The target is a DUF1801 domain-containing protein from Bacillales.

Target sequence: MNQQVTDYIQNITNESQVEVCKRIRQLIHENIPNVEEQVKYKQAFYSILGKQVCVYFPAKDWINVTLFQAANLEAPAGFFEKSDHADRKTIKIRNGKEFDFDVLAGLFKKLGEAQ

Starting nanobody, numbered sequentially rather than by an antibody scheme: EVQLVESGGGVVQPGGSLRLSCAASGFSLSFYGMHWVRQAPGKGPEWVSSISSLGRITLYADSVKGRFTISRDNSKNTLYLQMNSLRPEDTALYYCARTSYFDPAYARNLSLFRYSSQGTLVTVSS

Backbone model:
């Protein structure tokens, strides 16, 4: 676990967003073996052998999660934001709204298997 | 500290009912898949039931289908097992458990479970 990412998450002012980011971090490490984590461009940044896999950051009203190498990932309707980029998928975890972390965990597992 | 504490066990006659509760502390129940496992005297652990993080999917062992109902109240951080039409073979120590998330393909994989420490005893006897 990288201390810079720990500090990045702990410095988030919204406590519910701190808990969501801790959860995302846990799911990434459990489901994507050999992932490297760092803070880059004000984001929690995850890579394997120099290839970008996932980033997340706190926006004002949501946590933004972007999955890379994602062309073959599938999710229930409405889970991904609309995008023109086939190989990137964006998820917004909105403050105060229910969010299905089981679906997110499955997406990380698929990304881990593709490595 | 992550804790799971069960309650609601006791002695009942065959055909009776009990409701088990599992109170979670140190974590949000809504993030995790939850499970009931039982261990009868002299036997290994047996999977009973599982429920997804938001409660949308429930699974049951064939031996309890139609008699037991798993539920969760995420606002109270509590898991439940309603047990109806109880039989002597339901006599066991009942444990709740969590998994990191819910996946139906792995919902019955006991090696992935993080168990409560105590369990609650259910005895079904005339």

All structures and binding changes here are computed predictions, not laboratory measurements.

## Variant 1: S100I+Y106R

Both mutations lie in the binder's third recognition loop, CDR3. Ser100 hydrogen-bonds to target Glu30 and makes a backbone hydrogen bond with target Arg23, while Tyr106 hydrogen-bonds to target Lys109.

Per the model, binding moves downward, so the starting design remains the incumbent, the best so far. The variant has no reliable placement on the target, leaving no contacts to explain the loss.

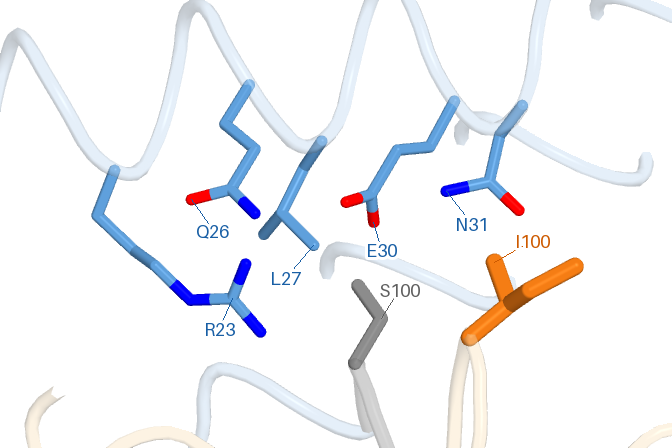
S100I beside target Arg23, Gln26, Leu27, Glu30 and Asn31, with the old side chain gray, the new one orange and target residues blue. Dashes in these pictures mark polar contacts in a single prediction; the discussion ignores those that don't recur across predictions.

## Variant 2: S28I+Y106R+S111G

Binder Ser28, in CDR1, and Ser111, in CDR3, have no lasting target contacts. Tyr106 hydrogen-bonds to target Lys109.

These substitutions greatly enhance predicted affinity, and all three enter the incumbent. Ile28 rests against target Glu19, Arg106 only grazes target Glu30, and Gly111 stays out of contact. The added packing may help, but no single mutation can take the credit.

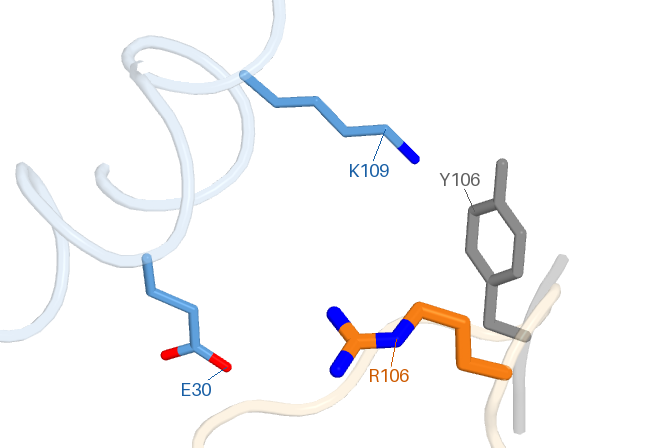
Y106R with target Glu30 and Lys109.

## Variant 3: R56K+S100I

Binder Arg56, in CDR2, forms a salt bridge with Asp100 in a target loop. Binder Ser100 now hydrogen-bonds to target Gln26 as well as Glu30.

The change is about neutral for predicted binding, and the incumbent stays. Lys56 preserves the salt bridge. Ile100 keeps the backbone bond with target Arg23 and packs against Gln26 and Glu30, while binder Tyr32 gains a hydrogen bond to Gln26. Gains and losses may roughly cancel.

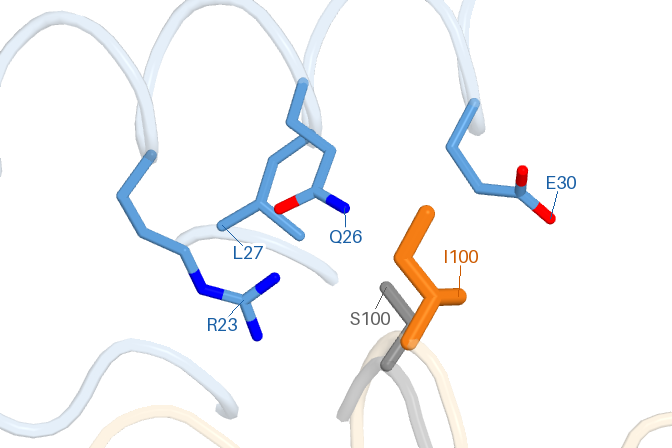
S100I with target Arg23, Gln26, Leu27 and Glu30.

## Variant 4: R56K+Y101S

Binder Arg56 pairs with target Asp100. Tyr101, in CDR3, lies against the target's helical residues Leu27, Asn31 and Ala105, and hydrogen-bonds to Asn31.

The pair is predicted to strengthen binding and is carried forward. Lys56 keeps the salt bridge, and Ser101 hydrogen-bonds to target Glu30 and Asn31. Binder Phe31 now reaches target Val20 and Tyr32 bonds to target Gln26, although Phe102 loses its backbone bond with target Asp102. A smaller residue at 101 may let the loops settle differently, but its effect is not isolated.

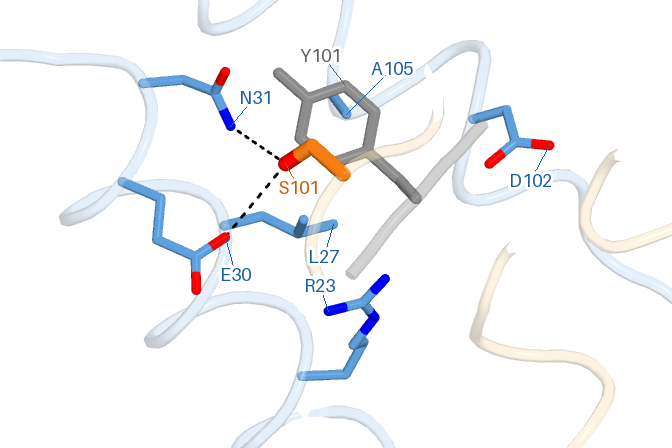
Y101S with target Arg23, Leu27, Glu30, Asn31, Asp102 and Ala105.

## Variant 5: F31S+Y32L+L54D

In CDR1, Phe31 nestles among target Glu19, Val20, Arg23 and Phe101, while Tyr32 leans on target Arg23 and hydrogen-bonds to Gln26. In CDR2, Leu54 touches target Glu98 and Asp100.

Modelled association is strongly disfavored relative to the incumbent, and no dependable complex emerges. Removing the aromatic rings probably costs packing, and Asp54 may be repelled by the acidic target loop.

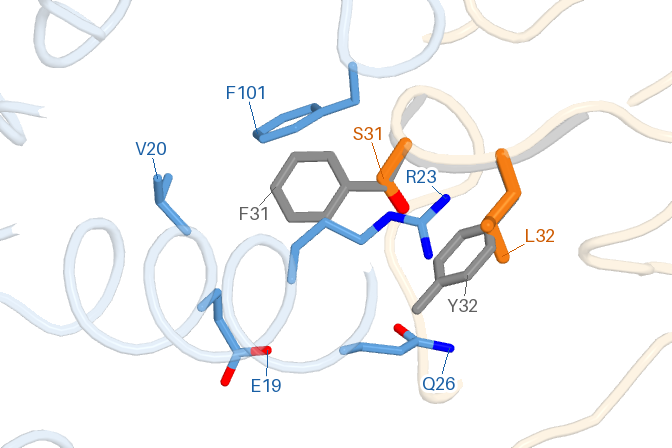
F31S+Y32L laid onto the incumbent's pose, with target Glu19, Val20, Arg23, Gln26 and Phe101.

## Variant 6: F102Y

Binder Phe102, in CDR3, rests against target Asp102. Tyrosine adds just a hydroxyl to its ring.

Per the model, binding falls below the incumbent's. Tyr102 only brushes target Asp102, and binder Ser101 loses its hydrogen bond to target Asn31. The hydroxyl may be hard to accommodate, shifting the loop enough to disturb the neighboring residue.

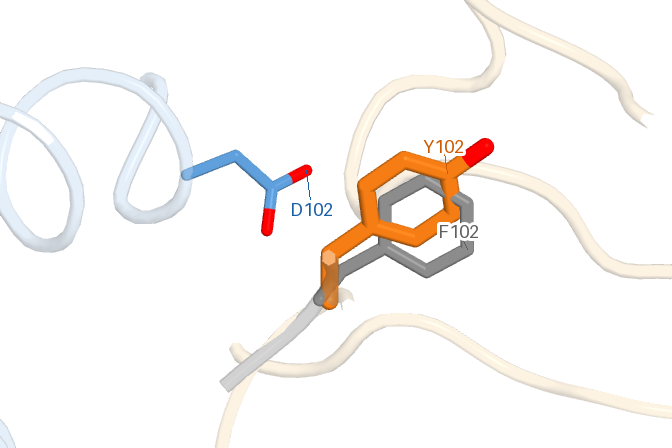
F102Y with target Asp102.

## Variant 7: F31R+K56A

Binder Phe31 covers the patch around target Val20 and Phe101 and makes a backbone bond with target Arg23. Lys56 pairs with target Asp100.

The substitutions sharply reduce predicted affinity, and the binder's position becomes uncertain. Alanine cannot form the salt bridge, and arginine would bring positive charge to a partly hydrophobic patch beside target Arg23. Either could account for the loss.

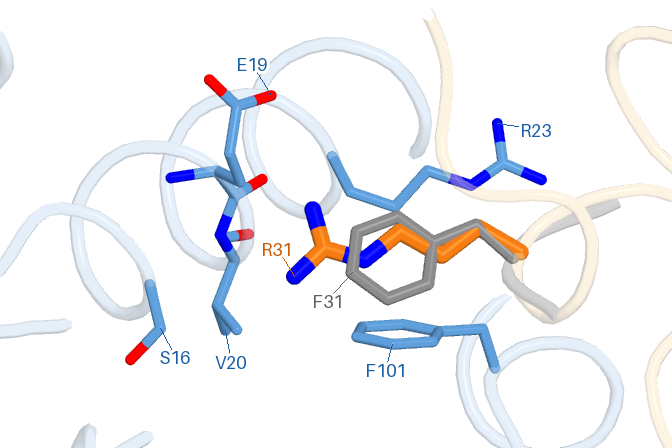
F31R laid onto the incumbent's pose, with target Ser16, Glu19, Val20, Arg23 and Phe101.

## Variant 8: S53T+D103T

Ser53, in CDR2, makes backbone and side-chain hydrogen bonds with target Asp102. Asp103, in CDR3, forms a salt bridge with target Lys109.

The change hurts predicted binding and is dropped. Thr53 retains serine's bonds and adds packing, but Thr103 has no lasting contact. Hydrogen bonds from binder Ser100 to target Gln26 and from Ser101 to target Glu30 also disappear. The missing salt bridge is a plausible cause, although Thr53 may contribute.

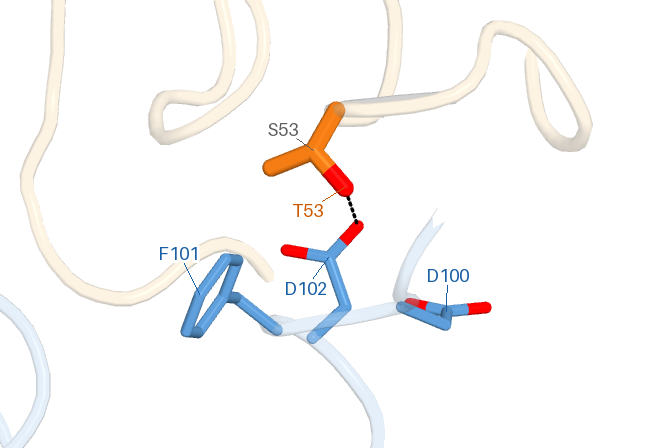
S53T with target Asp100, Phe101 and Asp102.

## Variant 9: Y32A+S101F+R106K

Binder Tyr32 contacts target Arg23 and Gln26, and Ser101 hydrogen-bonds to target Glu30 and Asn31. Arg106 sits near target Lys109, another positive charge.

This combination is predicted to weaken binding greatly, with no trustworthy bound arrangement. Lysine conserves the charge at 106, so suspicion falls more on the ring lost at 32 and on Phe101 in the binder, whose bulky side chain cannot replace serine's hydrogen bonds.

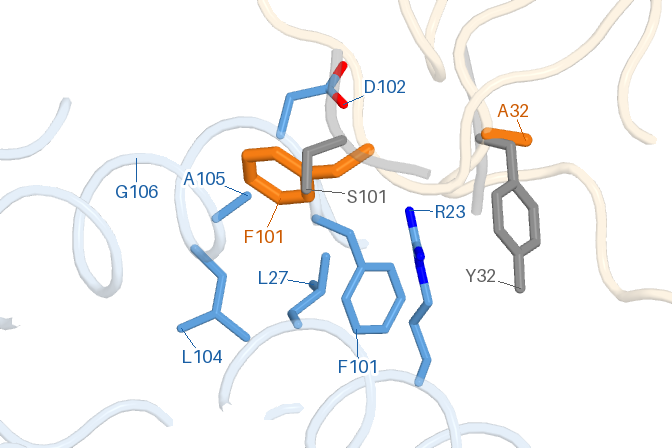
Y32A+S101F laid onto the incumbent's pose, with target residues including Arg23, Leu27, Phe101, Asp102 and Ala105.

## Variant 10: S53Y+K56R+S100H

Binder Ser53 bonds to target Asp102, Lys56 pairs with target Asp100, and Ser100 bonds to target Arg23, Gln26 and Glu30.

For this binder, computed association is heavily disfavored, and the model settles on no clear complex. Arg56 makes the salt bridge in earlier designs, so the likelier difficulty is fitting a large ring in place of one or both serines.

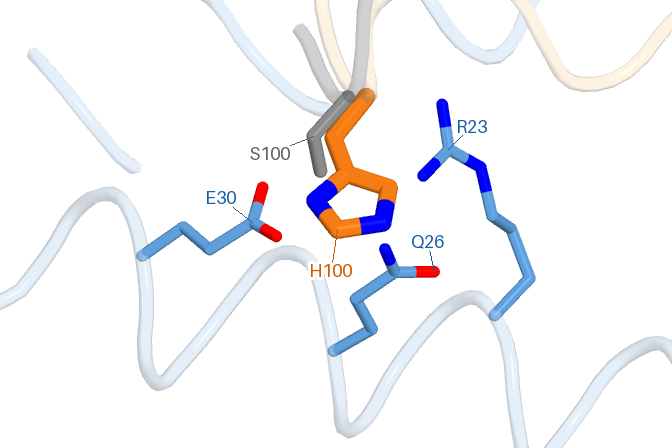
S100H laid onto the incumbent's pose, with target Arg23, Gln26 and Glu30.

## Variant 11: S100I

Here binder Ser100 changes alone. Its hydrogen-bond partners, target Arg23, Gln26 and Glu30, run along one face of a helix.

Per the model, binding moves upward, and Ile100 joins the incumbent. It keeps the backbone bond and lies against target Gln26 and Glu30. Binder Tyr32 adds packing with Gln26, while Ser101 loses its bond to Glu30. Polar side chains have nonpolar stretches, which isoleucine probably covers. Context seems to matter, since variants 1 and 3 carry this mutation alongside others, with Tyr101 still in the binder, and show no predicted gain.

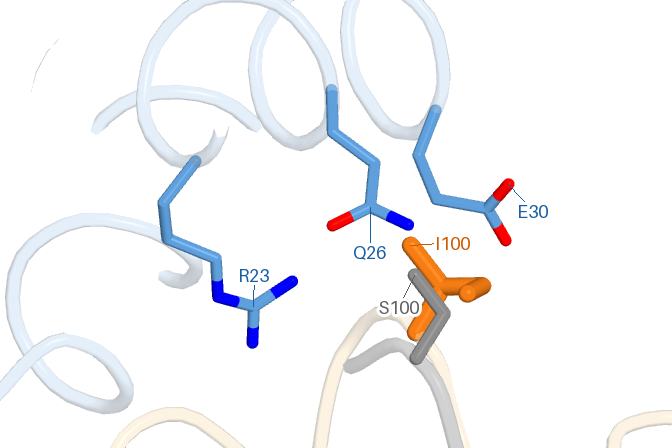
S100I with target Arg23, Gln26 and Glu30.

## Variant 12: F31S+Y32D

Binder Phe31 contacts target Glu19, Val20, Arg23 and Phe101. Tyr32 lies across target Arg23 and Gln26, hydrogen-bonding to the latter.

These substitutions reduce predicted affinity severely, leaving the binding geometry unresolved. Aspartate could in principle pair with target Arg23, but small polar residues apparently cannot replace the broad surface of the two rings.

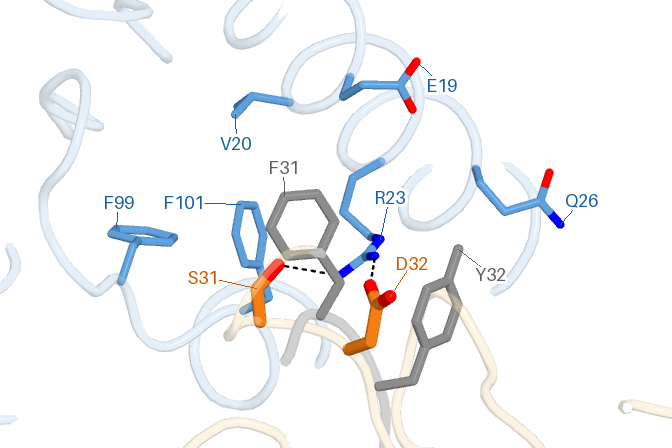
F31S+Y32D with target Glu19, Val20, Arg23, Gln26, Phe99 and Phe101.

## Variant 13: S101D

Binder Ser101 hydrogen-bonds to target Asn31. Aspartate is slightly larger and carries a negative charge.

The change hurts modelled binding and is not kept. Asp101 still bonds to target Asn31 but sits close to target Glu30. Repulsion between the carboxylates is the likely cost, even with the hydrogen bond preserved.

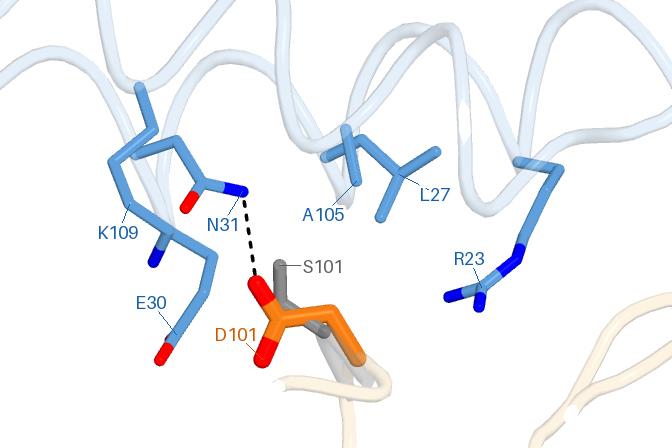
S101D with target Arg23, Leu27, Glu30, Asn31, Ala105 and Lys109.

## Variant 14: Y32T+D103V

Binder Tyr32 engages target Arg23 and Gln26, while Asp103 pairs with target Lys109.

The mutations are predicted to weaken binding greatly, and the binder cannot be placed reliably. Threonine lacks tyrosine's reach, and valine cannot form a salt bridge. Both losses may matter, though this variant cannot separate them.

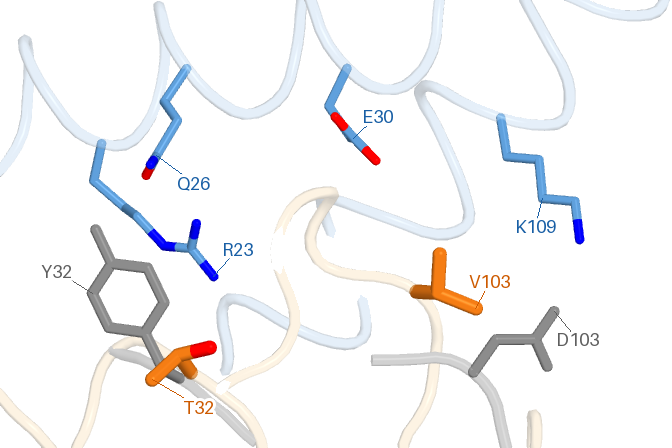
Y32T+D103V laid onto the incumbent's pose, with target Arg23, Gln26, Glu30 and Lys109.

## Variant 15: I100G+S101Y+L112G

Within CDR3, Ile100 packs against target Gln26 and Glu30, Ser101 bonds to target Asn31, and Leu112 makes no persistent target contact.

Predicted association is strongly disfavored relative to the incumbent. Gly100 retains only the backbone bond with target Arg23, and binder Tyr32 loses its packing with Gln26. Tyr101 bonds to target Asn31 and also touches Glu30 and Ala105, while Gly112 remains out of contact. Lost packing and a more flexible loop may outweigh whatever the tyrosine adds.

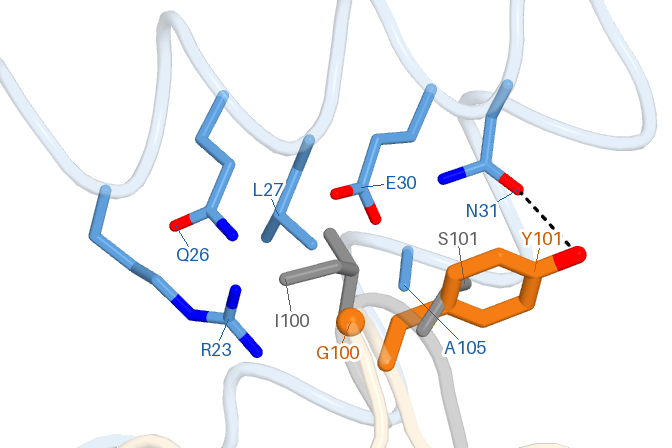
I100G+S101Y with target Arg23, Gln26, Leu27, Glu30, Asn31 and Ala105.

## Variant 16: F31K+G33Y

In CDR1, Phe31 sits among target Glu19, Val20, Arg23 and Phe101, and Gly33 just reaches target Asp102.

Per the model, binding drops steeply, with no well-defined complex. Lysine probably suits the patch beside target Arg23 poorly, as suggested for arginine, and tyrosine may not fit where glycine sits.

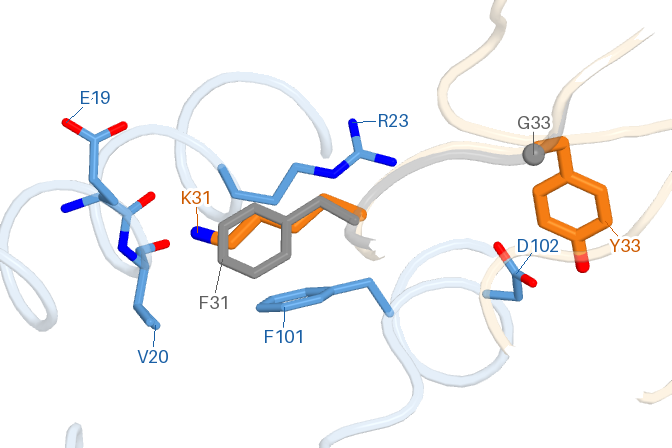
F31K+G33Y laid onto the incumbent's pose, with target Glu19, Val20, Arg23, Phe101 and Asp102.

## Variant 17: L54D

Binder Leu54 lies against target Glu98 and Asp100. Aspartate has a similar branched shape but is charged.

This substitution alone greatly reduces predicted affinity and leaves no credible placement. It probably exchanges useful packing for repulsion from the acidic loop. It could also explain much of the loss in variant 5.

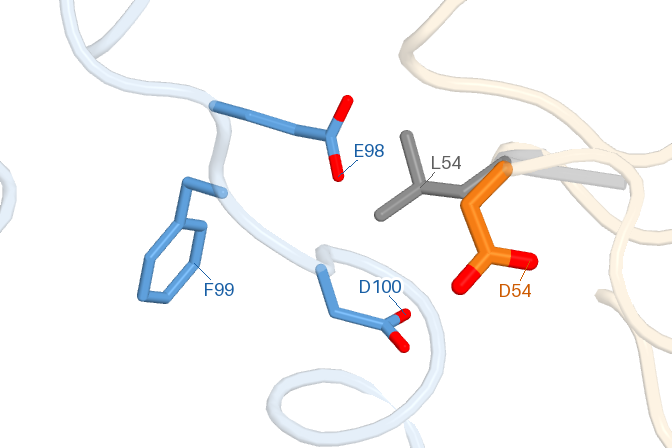
L54D laid onto the incumbent's pose, with target Glu98, Phe99 and Asp100.

## Variant 18: R114D

Binder Arg114, near the end of CDR3, has no stable target contact. The mutation reverses its charge.

The change helps predicted binding and is kept. Asp114 only skims target Gln26, so direct contacts do not explain the gain. Longer-range electrostatics or altered loop shape may be involved.

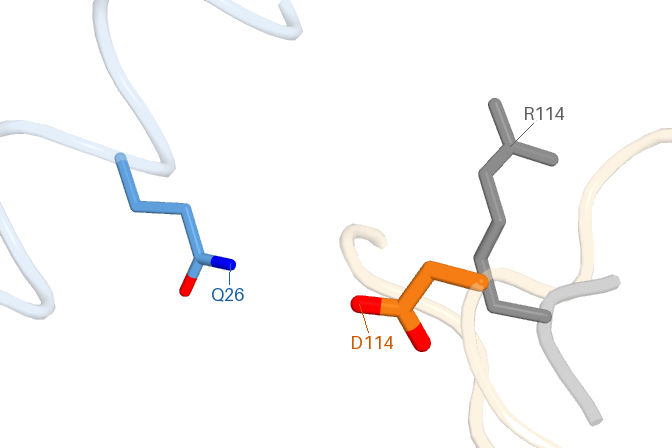
R114D with target Gln26.

## What the target wants from a binder

The best design overall is variant 18, carrying S28I+R56K+S100I+Y101S+Y106R+S111G+R114D. Its interface is modelled with confidence, and its predicted binding is far better than the starting nanobody's.

Its sequence: EVQLVESGGGVVQPGGSLRLSCAASGFILSFYGMHWVRQAPGKGPEWVSSISSLGKITLYADSVKGRFTISRDNSKNTLYLQMNSLRPEDTALYYCARTISFDPARARNLGLFDYSSQGTLVTVSS

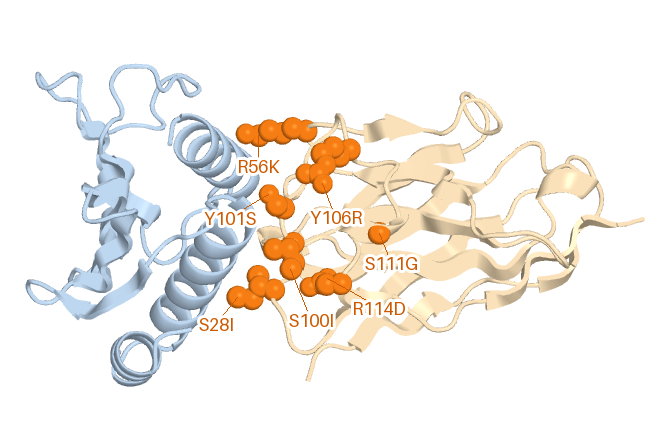
The whole final complex, with the target pale blue, the binder pale orange and side chains that differ from the start as orange spheres.

Along the target helix from Glu19 to Asn31, the predictions favor broad packing by the binder: aromatic Phe31 and Tyr32, and aliphatic Ile100, with Ile28 possibly extending the surface. Beside Ile100, they favor a small, neutral hydrogen-bonding residue, Ser101, facing target Asn31.

Along the target's acidic stretch from Glu98 to Asp102, they favor a small hydroxyl side chain at binder position 53, a hydrophobic one at 54, a positive charge at 56, and phenylalanine over tyrosine at 102. An acid at binder position 103 complements target Lys109. Asp114 is also preferred, for unclear reasons, whereas Arg106 and Gly111 have no separately established benefit.

The clearest things to avoid are acids at binder positions 54 and 101, where they face target carboxylates. The predictions also disfavor removing the CDR1 rings or the salt bridges, introducing large rings at 33, 53 or 100, and placing glycine at 100, although that evidence comes only from combined mutations.